# Nanobody variants against a Halococcus transmembrane protein

The target was a putative transmembrane protein from Halococcus, possibly just one domain of it.

Target sequence: MELNHYTVFSSDERRVTTAGFRGGRVTAVFAELELDLRAAETPGFPAVIDLRTVFAETTITVPNDWNVDVRLSTPLCEFRDRRSVRVAGEGSAGGPDLVLTGFGVISEITLRG

Starting nanobody: EVQLVESGGGLVQPGGSLRLSCAASGSISNILLAAWYRQAPGKGRELVAGIRPGGRLLYADSVKGRFTISRDNAKNTLYLQMNSLRPEDTAVYYCAFVFLDLELRDVYLYWGQGTLVTVSS

Computed backbone of the complex, before any changes:
Amino acid sequence: MELNHYTVFSSDERRVTTAGFRGGRVTAVFAELELDLRAAETPGFPAVIDLRTVFAETTITVPNDWNVDVRLSTPLCEFRDRRSVRVAGEGSAGGPDLVLTGFGVISEITLRG
Amino acid sequence: EVQLVESGGGLVQPGGSLRLSCAASGSISNILLAAWYRQAPGKGRELVAGIRPGGRLLYADSVKGRFTISRDNAKNTLYLQMNSLRPEDTAVYYCAFVFLDLELRDVYLYWGQGTLVTVSS
Repeated sequence: MELNHYTVFSSDERRVTTAGFRGGRVTAVFAELELDLRAAETPGFPAVIDLRTVFAETTITVPNDWNVDVRLSTPLCEFRDRRSVRVAGEGSAGGPDLVLTGFGVISEITLRG
Repeated sequence: EVQLVESGGGLVQPGGSLRLSCAASGSISNILLAAWYRQAPGKGRELVAGIRPGGRLLYADSVKGRFTISRDNAKNTLYLQMNSLRPEDTAVYYCAFVFLDLELRDVYLYWGQGTLVTVSS
């Protein structure tokens, strides 16, 4: 399943429970978004989320054992990793479980686990 | 599609002034940010100044009181007046526009190709 989430001038919460989560596009503008991936499973290769955030706060909650590779282009975007316990998992062979790409402009992006 | 062309860069002595211009072509509606960024060698791009919807201005702390951003909507042009220039202002300066396309439900970030500003005696 591919995620396509578009939030403008609102607050949204999205929970993903898909066993073959491949990622998708997340657009947030003047918005607060919570994305819960704790029940998601990847299909044996990394999920890729393309974030496009402007004047927004986005919180992404991941399974505790996921490795996350952050490749955001962030002119004035704060990225915060607030995961409590991290175990280098056996997720994707030699690679991350999740790749975060895209851009943030005057935004905050928080990763929780 | 939007095309951005910067001009006005050059070599200037410390304490001098320059005015950068960014001419935008194409339709520019629903602009979320019109801004100047700069990139010094070995560093990432950083915001210098920006204009938000409603005309609210943003400035990096390092340039407040010295730089003034403005926009001429009739000419589709973004300006940066740089006064009291210092050697640490040396960088490639880029204009950027971020806009929301309501029909396509997507956000676009466009960059110019940059104009070099060198502040050196």

The site combined strands bearing Tyr6, Val29, Val54, Phe103, Arg25 and Arg52 with loops bearing Phe30, Phe55, Leu76 and Ile106, making a largely hydrophobic surface with a basic patch. Numbering is sequential along each chain, without an antibody scheme, and mutations always refer to the binder.

All structures and effects reported here came from computational prediction, and none was measured. Each variant was built on, and compared with, the baseline, the best design up to that point.

## L32N/L58V/R105T/D106N

Binder Leu32 in CDR1 lay against target Val29 and Val54, and Leu58 in CDR2 grazed target Ile106. In CDR3, Arg105 rested on target Tyr6, while Asp106 formed salt bridges with target Arg25 and Arg52.

Swapping in these mutations was predicted to make a much weaker binder, with no reliable pose. Placing polar asparagine against two valines may have contributed.

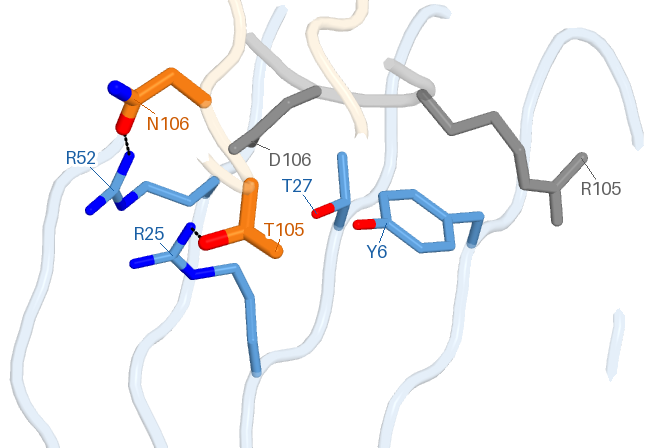
D106N and R105T near target Tyr6, Arg25, Thr27 and Arg52, with old side chains gray, new ones orange and target residues blue. In every panel, a dashed line is a polar contact in that particular model; the text follows the consensus of the predictions, so the two can differ.

## R52L/P53E/F99L/E103S

In CDR2, binder Arg52 packed against target Phe55, and Pro53 brushed target Phe30 and Phe55. CDR3 residues Phe99 and Glu103 had no lasting target contact.

The computed result was a regression from the baseline, and the complex could not be placed confidently. Arginine can lie flat on an aromatic ring in a way leucine cannot, and glutamate may have been a poor neighbor for the phenylalanines.

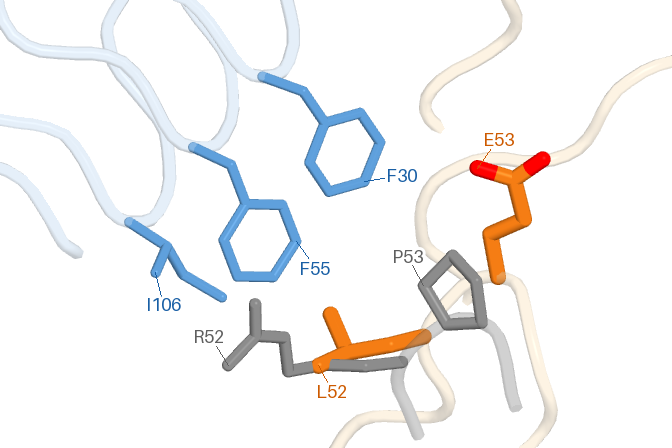
R52L and P53E beside target Phe30, Phe55 and Ile106.

## L32M/R52L/D106E/V107I

Binder Leu32 touched target Val29 and Val54, and binder Arg52 touched target Phe55. Asp106 paired with the target's arginines, and Val107 in CDR3 sat on target Phe103.

In the model, this variant appeared far worse at binding and had no dependable pose. Three mutations kept their chemical class while adding length or bulk, so a tight fit may have been disturbed, though R52L could also have been responsible.

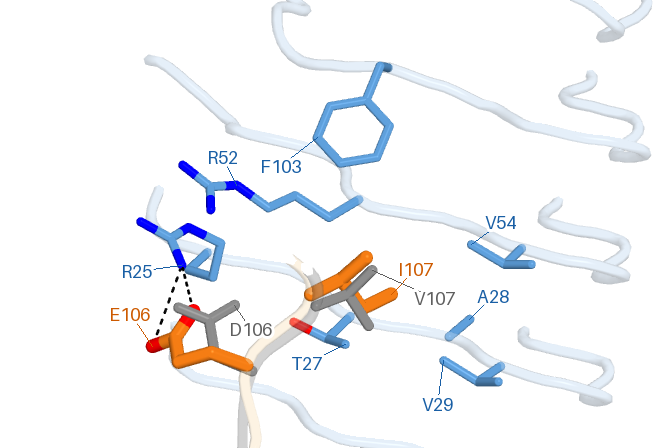
V107I and D106E among target Arg25, Val29, Arg52, Val54 and Phe103.

## L32D/L33A/R52K/L100I

In CDR1, Leu32 covered target Val29 and Val54, and Leu33 met target Ile106. Binder Arg52 leaned on target Phe55, and Leu100 in CDR3 on target Tyr6.

The mutations left a much weaker predicted binder, without a credible pose. Burying aspartate against valines would be costly, and alanine would offer target Ile106 little surface.

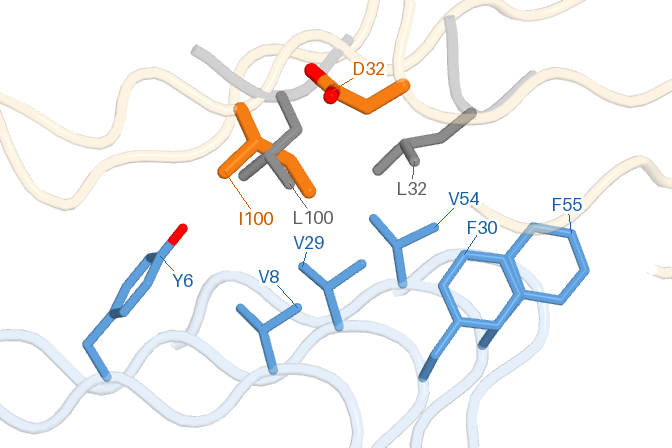
L100I and L32D with target Tyr6, Val8, Val29, Phe30, Val54 and Phe55.

## L32W/L109A

Binder Leu32 contacted target Val29 and Val54, while Leu109 in CDR3 contacted target Phe103.

Introducing this pair weakened predicted binding sharply, and no pose was convincing. Tryptophan may have been too large for its space, alanine too small to reach the target's ring, or both.

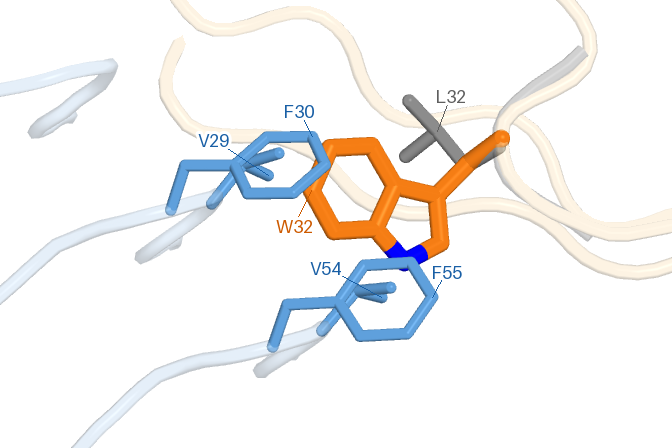
L32W, overlaid on the baseline pose, near target Val29, Phe30, Val54 and Phe55.

## P53W/V98T/L102P/D106N

Binder Pro53 only skimmed target Phe30 and Phe55. In CDR3, Val98 packed against target Val54, Leu102 grazed target Tyr6, and Asp106 made its salt bridges.

The computed result was an improvement, and this variant became the baseline. Trp53 reached target Phe9 and Phe30, while Thr98 and the unchanged Leu109 met target Val105. Pro102 still only grazed target Tyr6. Asn106 packed against and hydrogen-bonded to target Arg52, so the salt bridges were dispensable here. Added aromatic packing was a plausible source of the gain, but no mutation was isolated.

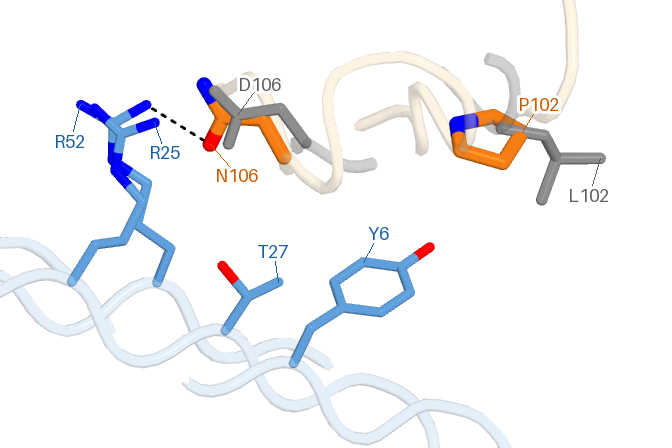
D106N and L102P near target Tyr6, Arg25, Thr27 and Arg52.

## L100M/P102N/N106D/V107L

All four positions lay in CDR3. Leu100 rested on target Tyr6, Pro102 brushed it, Asn106 hydrogen-bonded to target Arg52, and Val107 touched target Phe103.

In the model, the variant appeared far worse at binding, and its placement was uncertain. Aspartate at 106 had been compatible with the starting pose, so the reshaped hydrophobic side chains or the loss of proline's rigidity seemed likelier causes.

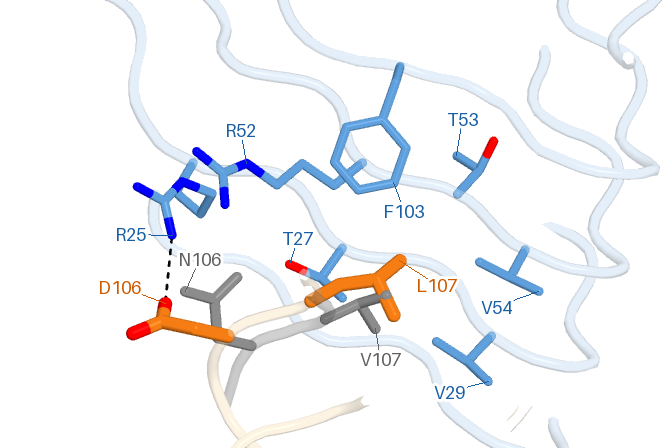
V107L and N106D among target Arg25, Thr27, Val29, Arg52, Val54 and Phe103.

## L32V/L104E

Binder Leu32 had started out against target Val29 and Val54, whereas Leu104 in CDR3 had no steady partner.

The pair left a stronger predicted binder and was carried forward. Val32 touched target Val29, Phe30, Val54 and Phe55, and Glu104 lightly approached target Arg25. Binder Leu100 and Val107 gained contact with target Val29, and Val107 also with target Arg52. The smaller valine may have let the loops settle closer, while glutamate may have suited the basic patch.

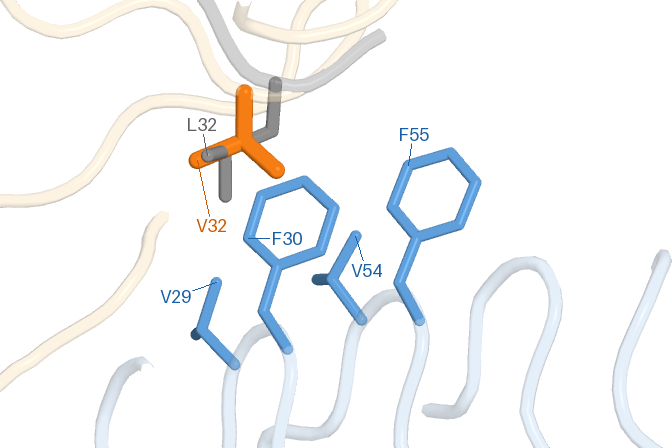
L32V with target Val29, Phe30, Val54 and Phe55.

## R52M/P102I

Binder Arg52 now lay against both Phe30 and Phe55 of the target, and Pro102 skimmed target Tyr6.

Swapping in these residues was predicted to weaken binding. Met52 kept target Phe55 but lost Phe30, Ile102 still only skimmed target Tyr6, and binder Val107 gained a backbone hydrogen bond to target Arg52. Reduced coverage of the phenylalanines, or a looser CDR3 without proline, could have explained the decline.

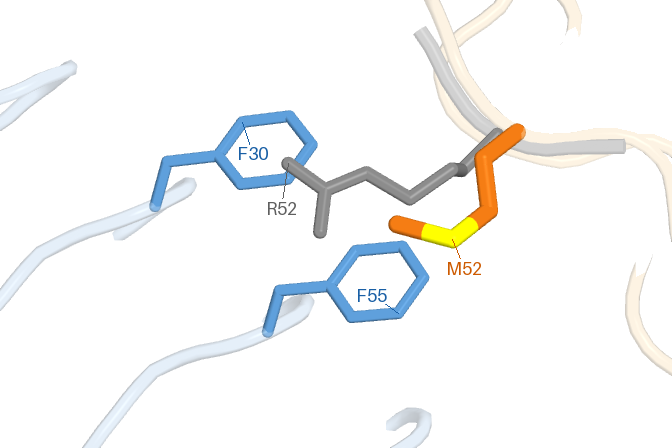
R52M beside target Phe30 and Phe55.

## V32L/R52L/T98Q/N106Y

Binder Val32 sat among target Val29, Phe30, Val54 and Phe55, with binder Arg52 on the same phenylalanines. Thr98 touched target Val54, and Asn106 lay against target Arg25 and Arg52, hydrogen-bonding to the latter.

The computed result was a large regression, with no trustworthy pose. Three positions grew bulkier as the binder's arginine was removed, so crowding and lost packing were both possible.

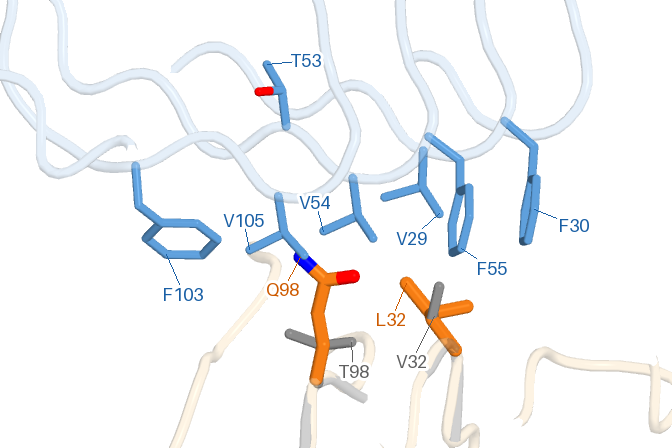
V32L and T98Q, overlaid on the baseline pose, near target Val29, Phe30, Val54, Phe55 and Val105.

## S29F/A34M

Neither Ser29 nor Ala34, both in the binder's CDR1, made steady contact with the target.

In the model, the variant appeared about as good at binding, and the baseline was kept. Phe29 and Met34 also stayed clear of the target, which probably explained why their extra bulk mattered little.

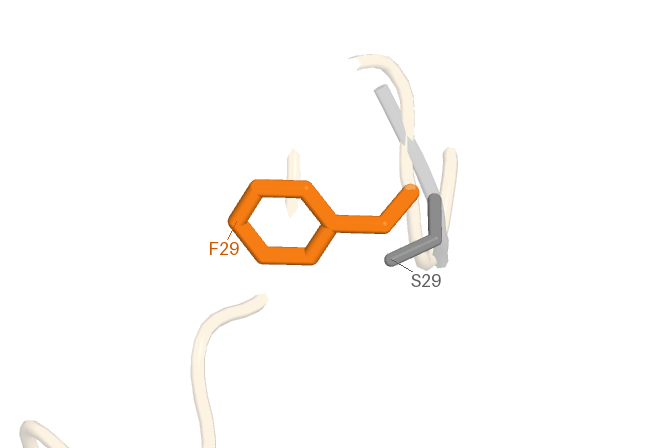
S29F, with no target residue close enough to be drawn.

## L100D/L109I

Binder Leu100 covered target Tyr6, Val8 and Val29, and Leu109 covered target Phe103 and Val105.

These mutations left a far weaker predicted binder that lacked a reliable pose. A charge on the hydrophobic patch was the more obvious liability, although isoleucine's different branching may also have fitted poorly.

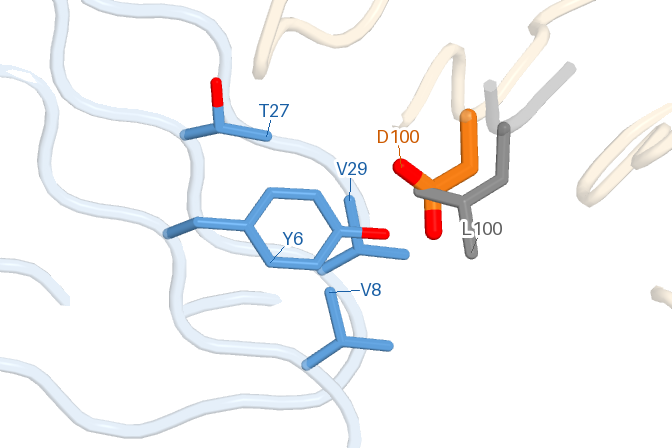
L100D, overlaid on the baseline pose, near target Tyr6, Val8, Thr27 and Val29.

## R52F/L100H/V107F/L109V

Binder Arg52 met target Phe30 and Phe55, Leu100 the patch around target Tyr6, and Leu109 target Phe103 and Val105. Val107 was nested among target Thr27, Val29, Arg52, Val54 and Phe103.

Introducing this set was predicted to weaken binding greatly, and no pose was dependable. A phenyl ring probably exceeded the space around position 107, though the other mutations also altered packing residues.

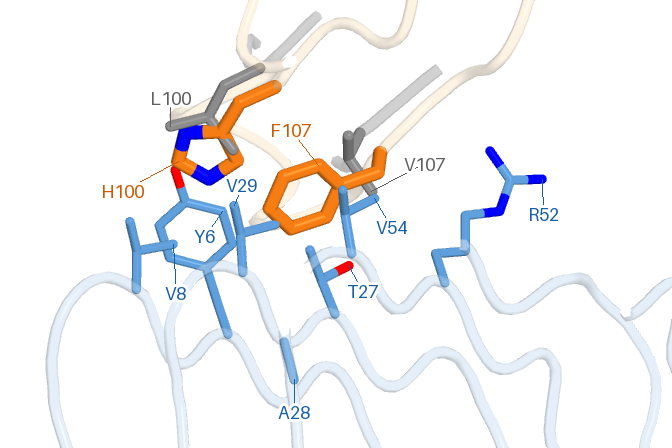
V107F and L100H, overlaid on the baseline pose, near target Tyr6, Val8, Thr27, Val29, Arg52 and Val54.

## R52I/W53F/R105E/N106D

Binder Arg52 touched target Phe30 and Phe55, and Trp53 target Phe9 and Phe30. Arg105 rested on target Tyr6, hydrogen-bonded to the backbone of target Asn4, and used its own backbone to bond with target Thr27. Asn106 lay against the target's arginines.

The computed result was a regression. Ile52 and Phe53 kept their aromatic partners, Glu105 kept target Tyr6 and Thr27, and Asp106 restored the salt bridges. However, the bond to target Asn4 disappeared, as did binder Leu58's packing on target Phe55. Those losses may have outweighed the charge pairing.

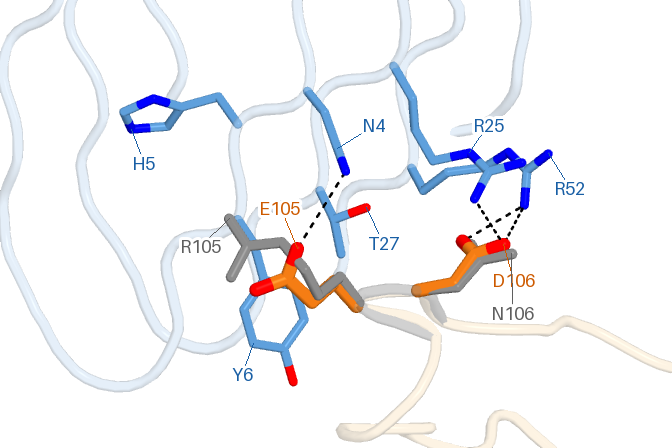
R105E and N106D with target Asn4, Tyr6, Arg25, Thr27 and Arg52.

## I28L/S29F/A34M/F99I

Binder Ile28, Ser29 and Ala34 in CDR1 and Phe99 in CDR3 all lacked steady target contacts.

In the model, this variant appeared better at binding, and it became the baseline. The new residues made no steady contacts either, and Asn106 lost its packing against target Arg52, so contacts did not explain the gain. Because S29F/A34M alone had changed little, I28L or F99I was implicated, perhaps through loop shape or together with that pair.

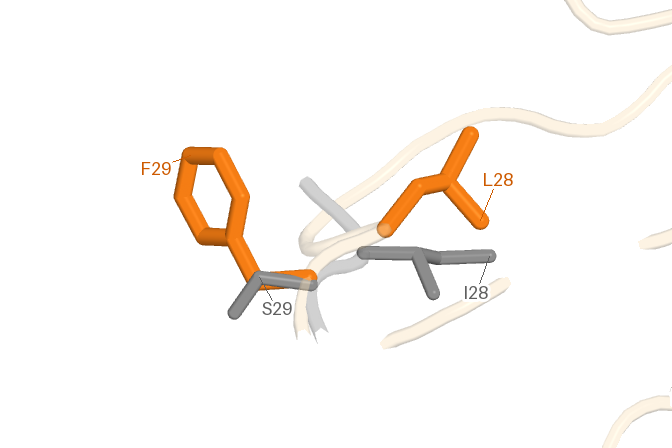
I28L and S29F, with no target residue close enough to be drawn.

## R52S/T98I/L100V/R105Y

Binder Arg52 lay on target Phe30 and Phe55, Thr98 on target Val54 and Val105, and Leu100 on target Tyr6, Val8 and Val29. Arg105 engaged target Asn4, Tyr6 and Thr27.

The mutations left a much weaker predicted binder with no credible pose. Serine and valine likely gave up packing, and tyrosine may have been unable to reproduce arginine's bond to the target backbone.

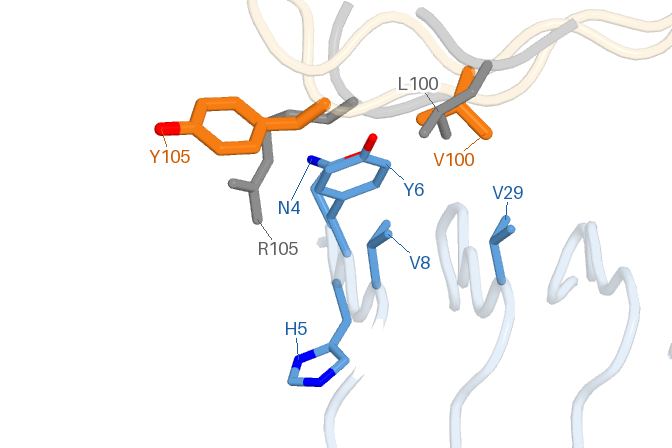
R105Y and L100V near target Asn4, His5, Tyr6, Val8 and Val29.

## Final design and target preferences

The best design carried P53W/V98T/L102P/D106N, L32V/L104E and I28L/S29F/A34M/F99I. It had a confidently modelled interface and was predicted to bind far better than the start.

Final sequence: EVQLVESGGGLVQPGGSLRLSCAASGSLFNIVLMAWYRQAPGKGRELVAGIRWGGRLLYADSVKGRFTISRDNAKNTLYLQMNSLRPEDTAVYYCAFTILDPEERNVYLYWGQGTLVTVSS

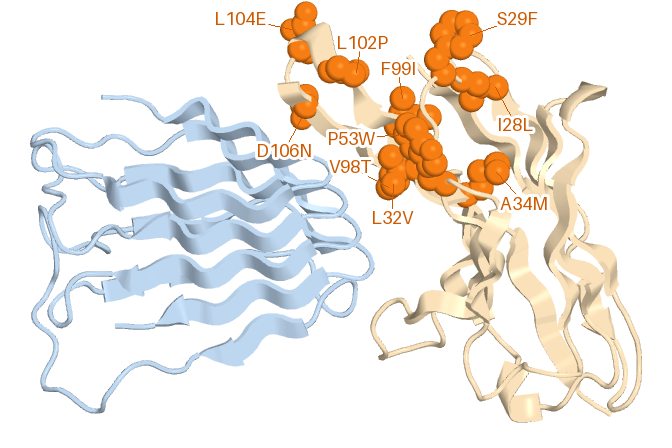
The final complex, with the target pale blue, the binder pale orange and side chains that differ from the start as orange spheres.

The predictions favored closely fitted hydrophobic side chains over the target's strands: compact valines at binder positions 32 and 107, leucines at 100 and 109, and a small residue such as threonine at 98. Around target Phe30 and Phe55, they favored binder Arg52 and Trp53, supported by Leu33 and Leu58, while framework Tyr37 met target Leu76.

At the polar edge, they favored binder Arg105 reaching the backbone of target Asn4, Glu104 making a backbone hydrogen bond with target Arg25, and neutral Asn106 bonding to target Arg52. Salt bridges were not required.

The changes to avoid were charge or extra bulk at binder position 32 and replacement of binder Arg52, Leu100, Val107 or Leu109, even by similar residues. Every variant making such a change was predicted to bind worse, although each carried several mutations, so these preferences remained inferences.